Scientist: The target is a bacterial protein containing a barstar domain, the fold known for inhibiting the ribonuclease barnase.

Its sequence is: MVHIDANLITDWQTFHSVFAETFGFPKFYGLNMNAWVDCLSYLDDPSAEMSTVHVQPGQTLALVIDNAQSFKHRCPEQFEALVECAAFVNWRVVVAGGAPLLALAFYV

The starting design is a 93-residue minibinder: SEELLERLKNAIKEIDPDIEPIIEVEDGEPPKPVNDGDIDYGAFYDPKYKRLIVTFTDPVDGKIREVILDGPLDADTIQALIDVLRDFIEENR

In silico complex, binder last:
């Protein structure tokens, strides 16, 4: 599982820098949610080099959001985007016949 | 399928036998925690969004935790959720 300390996230810039550093997104990472979805859609494919964090094919990564209650209050737009875009990552894989990649786990 | 949700329920009880999960298939929003302070495990499947949500009270800090997994209600998705829940619960023991 991967932990995100959401106390480090105060805006869109810190959202993207925390995720990019934690997952090791490539240098050309576009700092937007389309890029976030693209990078995380390849967690089960190390050869794509979209992340340094990987799972085996058919495995699901637990993405634990620490301090999520304060994060949701402080950054409601970023929190909502996280939940929606994690769903979109899974949807793209599932419609292609794969298993879900991400499970969000957090305090509410 | 009721068989798959029963498998999830039994797996949660094996991880923590003091918990009685509530498992429902509902349209709309996920189940809300009970405001009187005690929620063991709740499980909810939203067929509109193909989303499984399990809620429980963290025994260490008393906060409500959610695990959200998007995917079809099938054996592989249920097993993935069970594996995530086991690891998440064991991390907090």
């Amino acid at each position: 599982m991967v932990h995100i300390d959401a106390n480090l996230i105060t805006d869109w810039q810190t959202f993207h820098s925390v995720f990019a550093e934690t997952f090791g997104f490539p240098k050309f990472y576009g700092l937007n949610m389309n890029a976030w979805v693209d990078c995380l859609s390849y967690l089960d494919d190390p050869s794509a080099e979209m992340s340094t964090v990987h799972v085996q094919p058919g495995q699901t990564l637990a993405l634990v959001i620490d301090n999520a209650q304060s994060f949701k209050h402080r950054c409601p737009e970023q929190f909502e985007a996280l939940v929606e875009c994690a769903a979109f990552v899974n949807w793209r894989v599932v419609v292609a016949g794969g298993a879900p990649l991400l499970a969000l786990a957090f305090y509410v | 399928s009721e068989e798959l949700l029963e498998r999830l329920k039994n797996a949660i009880k094996e991880i923590d036998p003091d918990i009685e999960p509530i498992i429902e298939v509902e349209d709309g929003e996920p189940p809300k925690p009970v405001n009187d302070g005690d929620i063991d495990y709740g499980a909810f499947y939203d067929p509109k969004y193909k989303r499984l949500i399990v809620t429980f009270t963290d025994p260490v800090d008393g906060k409500i935790r959610e695990v959200i997994l998007d995917g079809p209600l099938d054996a592989d998705t249920i097993q993935a959720l069970i594996d995530v829940l086991r690891d998440f619960i064991e991390e907090n023991r």

Where does it sit on the target?

Colleague: Along the edge of a sheet. The binder's third strand pairs with the target's last strand through backbone hydrogen bonds to target Leu104, Phe106 and Val108. The binder's second helix lies across the sheet, over target Ala62, Val64, Ala103 and Ala105. These structures and all effects on binding are a prediction model's presumably reasonable guesses, not measurements.

Scientist: What does the binder swap P72M do?

Colleague: Predicted affinity falls, so the start remains the running best. Binder Pro72 sits in a loop against target Val94, and with methionine the binder has no reliable placement. Proline restricts the backbone, so it may hold this loop in a useful shape.

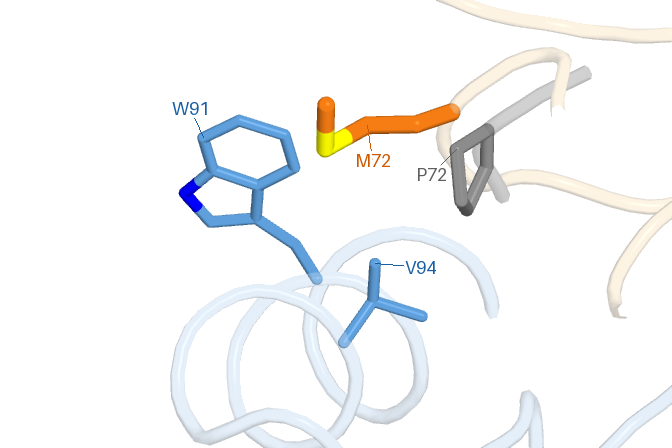
P72M near target Trp91 and Val94, with the old side chain gray, the new one orange and target residues blue. Dashes in these pictures mark polar contacts in a single prediction; the text counts only contacts that most of the models share.

Scientist: What about D58K, E66R and F88N together?

Colleague: That variant is far inferior by the score. In the starting binder, loop residue Asp58 grazes target Tyr107, strand residue Glu66 pairs with target Phe106, and helix residue Phe88 covers target Val64 and Ala105. The new arrangement is uncertain. Two charges reverse and a hydrophobic ring becomes a small polar group, so no single swap can take the blame.

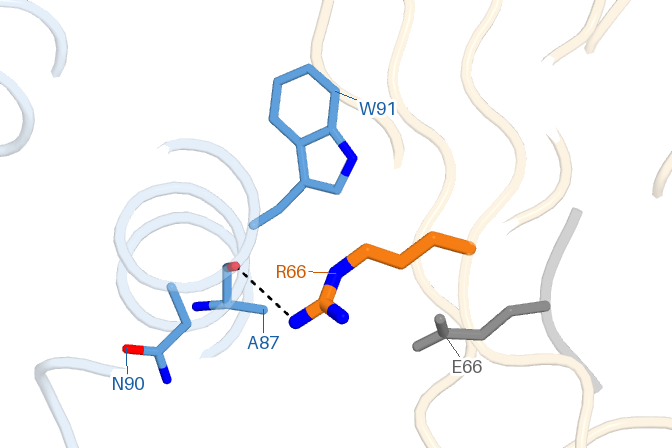
E66R with target Ala87, Asn90 and Trp91, the old binder overlaid on the new pose.

Scientist: And D70E, F88M and E91D?

Colleague: Predicted affinity falls steeply. Binder Asp70, on the third strand, originally meets target Ala87 and Asn90, while binder Glu91, on the helix, hydrogen-bonds to target His3. A shorter aspartate might not reach that histidine, and methionine lacks the flat face of binder Phe88, but no dependable complex emerges to support either idea.

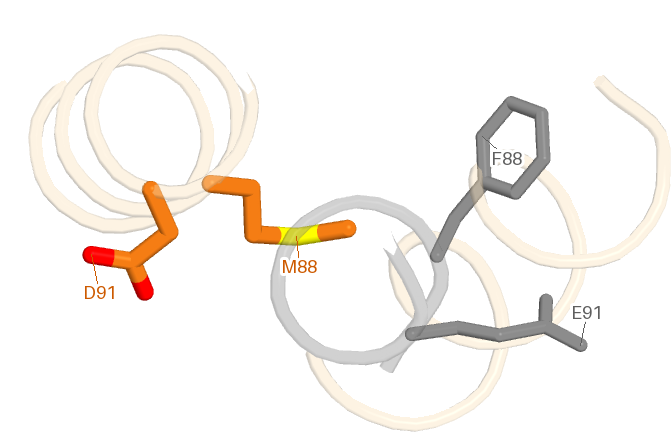
F88M and E91D, with the old binder overlaid on the new pose.

Scientist: How do V67L, P72A and F88V fare?

Colleague: By the score, they are much inferior to the start. Binder Val67, on the pairing strand, rests against target Ala105, as does binder Phe88. The swaps reshape both side chains and remove the loop proline. The fit over the sheet may suffer, though the new contacts cannot be trusted.

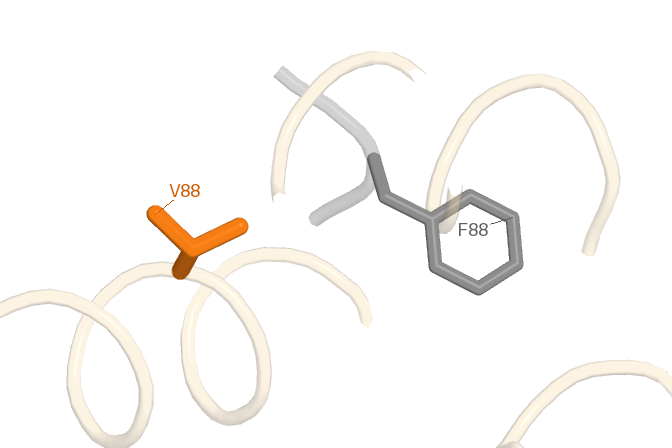
F88V, with the earlier binder superimposed on the new pose.

Scientist: What happens with E66K alone?

Colleague: There is a large fall in predicted affinity. Binder Glu66 bonds to the backbone of target Phe106 and touches target Val108, whereas the lysine variant finds no convincing position. Lysine can make the same backbone bonds, so I infer that the side chain matters, perhaps through its charge.

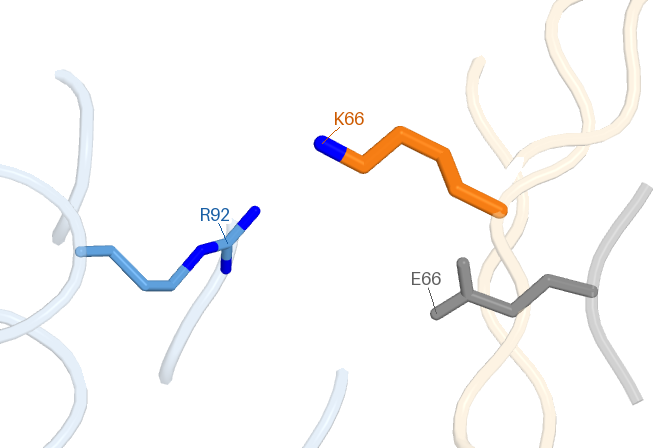
E66K with target Arg92, the old binder overlaid on the new pose.

Scientist: Suppose the swaps are I64Y, D70I and F88I.

Colleague: The result is far inferior by the score. Binder Ile64 pairs with target Val108 at one end of the strand, and binder Asp70 sits at the other. Both ends change while the helix loses its ring over target Val64. With the resulting placement unresolved, their effects cannot be separated.

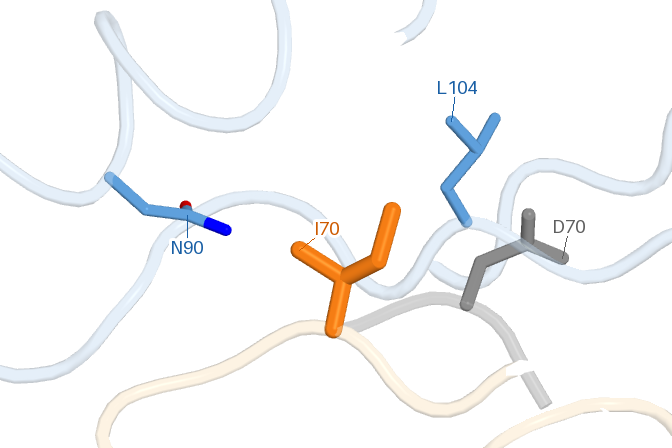
D70I with target Asn90 and Leu104, the old binder laid onto the new pose.

Scientist: What about D58Y?

Colleague: Predicted affinity rises, and this variant becomes the running best. Binder Asp58 only brushes target Tyr107, and the tyrosine makes no lasting target contact. Binder Ile64 also loses its packing against target Val108, and binder Arg65 its hydrogen bond to target Tyr107. The contacts do not explain this gain.

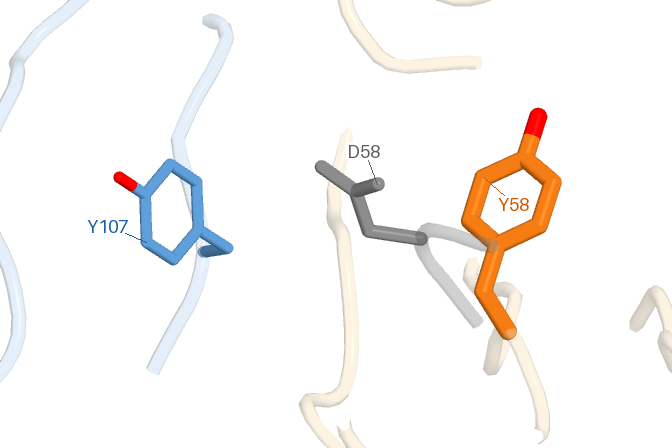
D58Y shown with target Tyr107.

Scientist: With binder Tyr58 carried forward, what do E66L, P72V and F88L do?

Colleague: They make predicted affinity fall sharply. In the running best, these positions meet target Phe106, Val94, and the Val64 and Ala105 patch, respectively. Afterward, the binder's position is unclear. All the replacements are hydrophobic, which suggests that greasy side chains alone are not enough, even opposite greasy target residues.

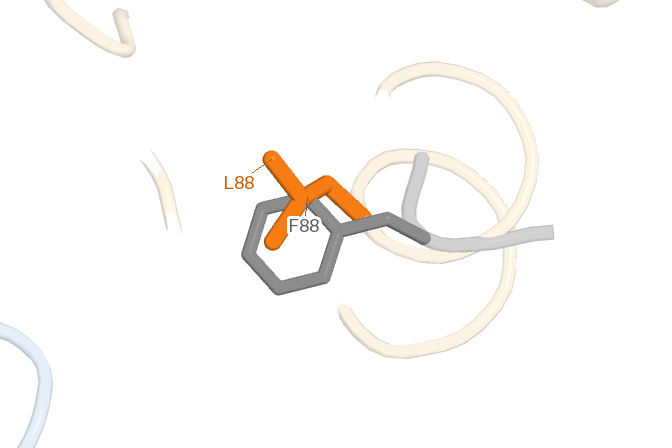
F88L, with the old binder overlaid on the new pose.

Scientist: And E66I by itself?

Colleague: It is far inferior by the score. Binder Glu66 both pairs with and leans against target Phe106, but isoleucine yields no trustworthy complex, although it generally suits strands. Since positive and neutral replacements both fare poorly, losing glutamate seems to be the problem. The contacts do not show why.

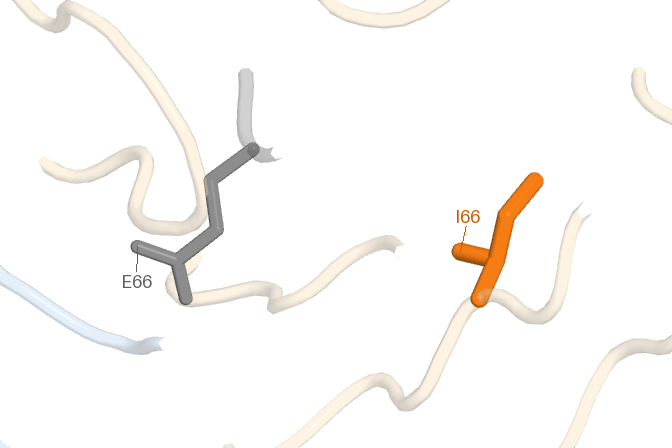
E66I, with the earlier binder superimposed on the new pose.

Scientist: What if E66I comes with V84M and E91I?

Colleague: Predicted affinity again falls far below the running best. Binder Val84, on the helix, nestles against target Thr60, Ala62 and Ala103, where methionine might be too long. Isoleucine cannot keep the side-chain hydrogen bond from binder Glu91 to target His3. The new geometry is unreliable, however, and E66I alone is enough for a large loss.

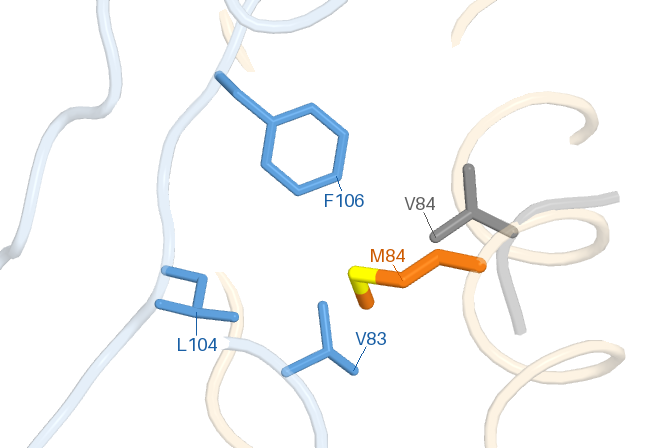
V84M with target Val83, Leu104 and Phe106, the old binder overlaid on the new pose.

Scientist: How about V67L, D70M and A80Q?

Colleague: That combination is greatly inferior by the score. Beforehand, binder Val67 skims target Leu104 and Ala105, binder Ala80 on the helix skims target Thr60, and binder Asp70 makes a backbone hydrogen bond to target Asn90. Every replacement is larger, so crowding is plausible, but there is no firm placement to confirm it.

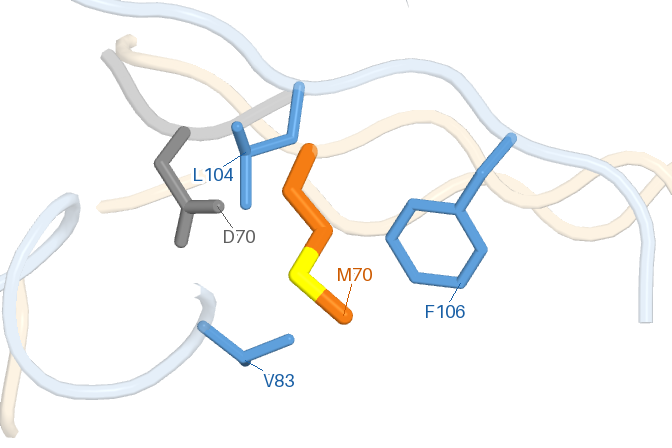
D70M with target Val83, Leu104 and Phe106, the old binder laid onto the new pose.

Scientist: What do Y49F, R65P and F88W do?

Colleague: Predicted affinity rises greatly, and all three join the running best. Binder Tyr49, in a loop, has no stable target contact, but phenylalanine settles against target Asn90, Trp91 and Val94. Losing the hydroxyl may suit this largely nonpolar helix face. On the strand, binder Pro65 touches target Tyr107 as the arginine did. Binder Trp88 still covers target Val64 and Ala105 and also reaches Tyr107.

The pose shifts too, with binder Phe44 meeting target Phe88 and Trp91, and binder Ile64 regaining its packing against target Val108. The binder appears to gain an aromatic patch beside the paired strands, though the credit belongs to the swaps as a group.

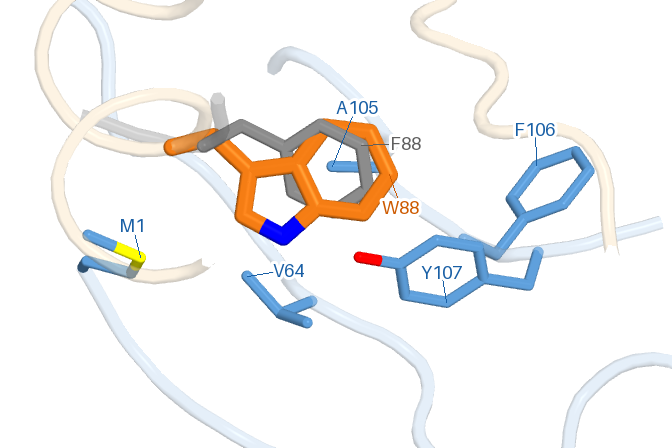
F88W among target Met1, Val64, Ala105, Phe106 and Tyr107.

Scientist: From there, what about D36T, I64V and D76E?

Colleague: The variant is about level by the score, so the running best stays. In a binder loop, Asp36 rests on target Asn32, which threonine only grazes. Binder Val64 keeps isoleucine's backbone bond and packing with target Val108, suggesting that either branched side chain serves. Binder position 76, on the helix, has no persistent contact either way.

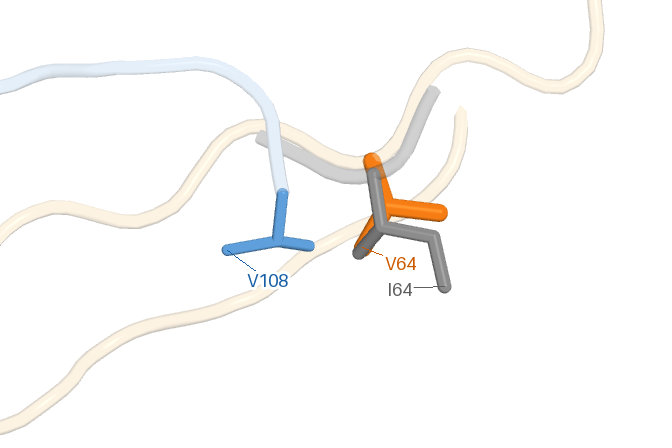
I64V beside target Val108.

Scientist: And D36T and I64V with D70A?

Colleague: Predicted affinity hardly moves. Binder Thr36 now lies against target Met33 and Ala81, while binder Val64 and Ala70 preserve the old contacts. Hydrogen bonds appear from binder Asp38 to target Asn34 and from binder Asp46 to target Trp91. Added contacts need not improve a design, and these swaps are not kept.

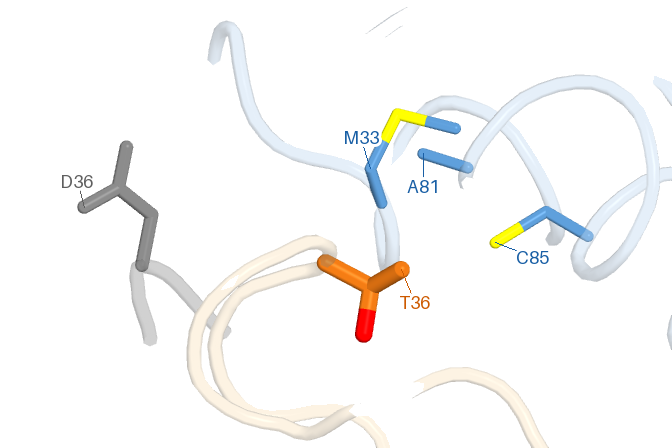
D36T with target Met33, Ala81 and Cys85, the old binder overlaid on the new pose.

Scientist: What does D70A do alone?

Colleague: It roughly ties by the score, so aspartate stays. Alanine retains both the packing against target Ala87 and the backbone hydrogen bond to target Asn90. The carboxylate therefore seems dispensable in this design.

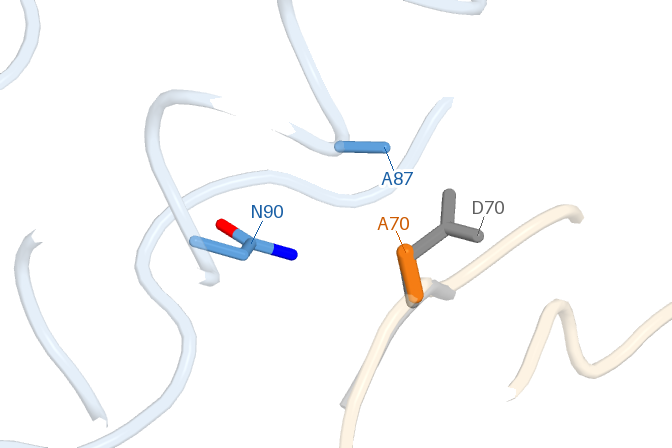
D70A beside target Ala87 and Asn90.

Scientist: And D76E alone?

Colleague: Predicted affinity is essentially unchanged, and the running best stands. The longer glutamate reaches target Ala99, where aspartate has no regular partner. The charge is the same, and the extra touch apparently adds little.

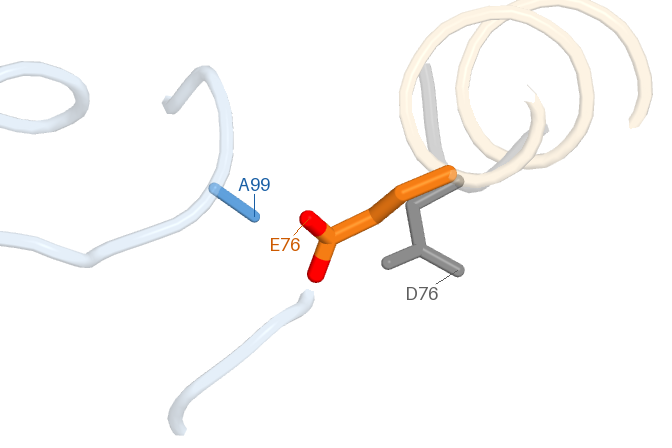
D76E beside target Ala99.

Scientist: What about A43P, P65F and W88F?

Colleague: They come out about even by the score and are not carried forward. Binder loop position 43 makes no steady contact with either side chain. Binder Phe65 meets target Tyr107 as proline does, and binder Phe88 matches tryptophan's contacts with target Val64, Ala105 and Tyr107. So neither Pro65 nor Trp88 looks uniquely necessary in the binder. That points toward Y49F in the earlier gain, although no variant isolates it.

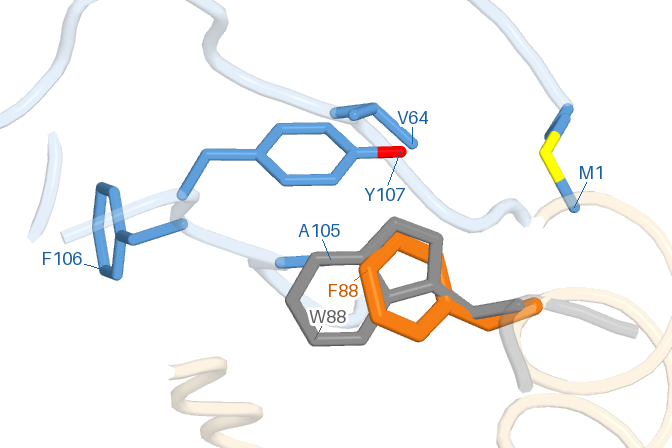
W88F among target Met1, Val64, Ala105, Phe106 and Tyr107.

Scientist: Which design is best overall?

Colleague: The one carrying Y49F, D58Y, R65P and F88W, which is far superior to the start by the score and has a confidently predicted interface.

Its sequence is: SEELLERLKNAIKEIDPDIEPIIEVEDGEPPKPVNDGDIDYGAFYDPKFKRLIVTFTYPVDGKIPEVILDGPLDADTIQALIDVLRDWIEENR

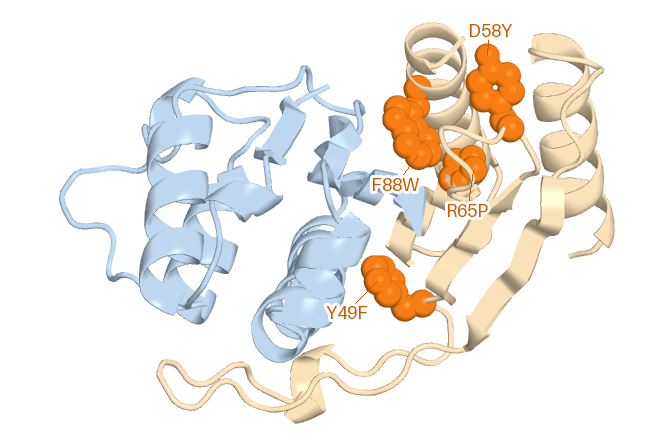
The whole final complex, with the target pale blue, the binder pale orange and side chains that differ from the start as orange spheres.

Scientist: So what does this target want from a binder?

Colleague: The predictions favor a strand that extends its sheet, with binder Ile64, Glu66 and Ile68 pairing with target Val108, Phe106 and Leu104. On the binder's helix, they favor an aromatic ring at position 88, tryptophan or phenylalanine, over target Val64 and Ala105. Nearby, the best design keeps compact binder Val84 against the sheet and binder Glu91 bonded to target His3. It also brings binder loop residues Phe44 and Phe49 onto the helix around target Trp91. Binder Tyr58 is favored for reasons the contacts leave open.

Once those features are present, the binder appears to tolerate valine at 64, phenylalanine at 65 and alanine at 70. The clearest things to avoid are replacing binder Glu66 and putting methionine in place of binder Pro72. Nonaromatic residues at binder position 88 and larger ones at 67 or 70 also look unfavorable in the predictions, though that evidence comes only from combined swaps.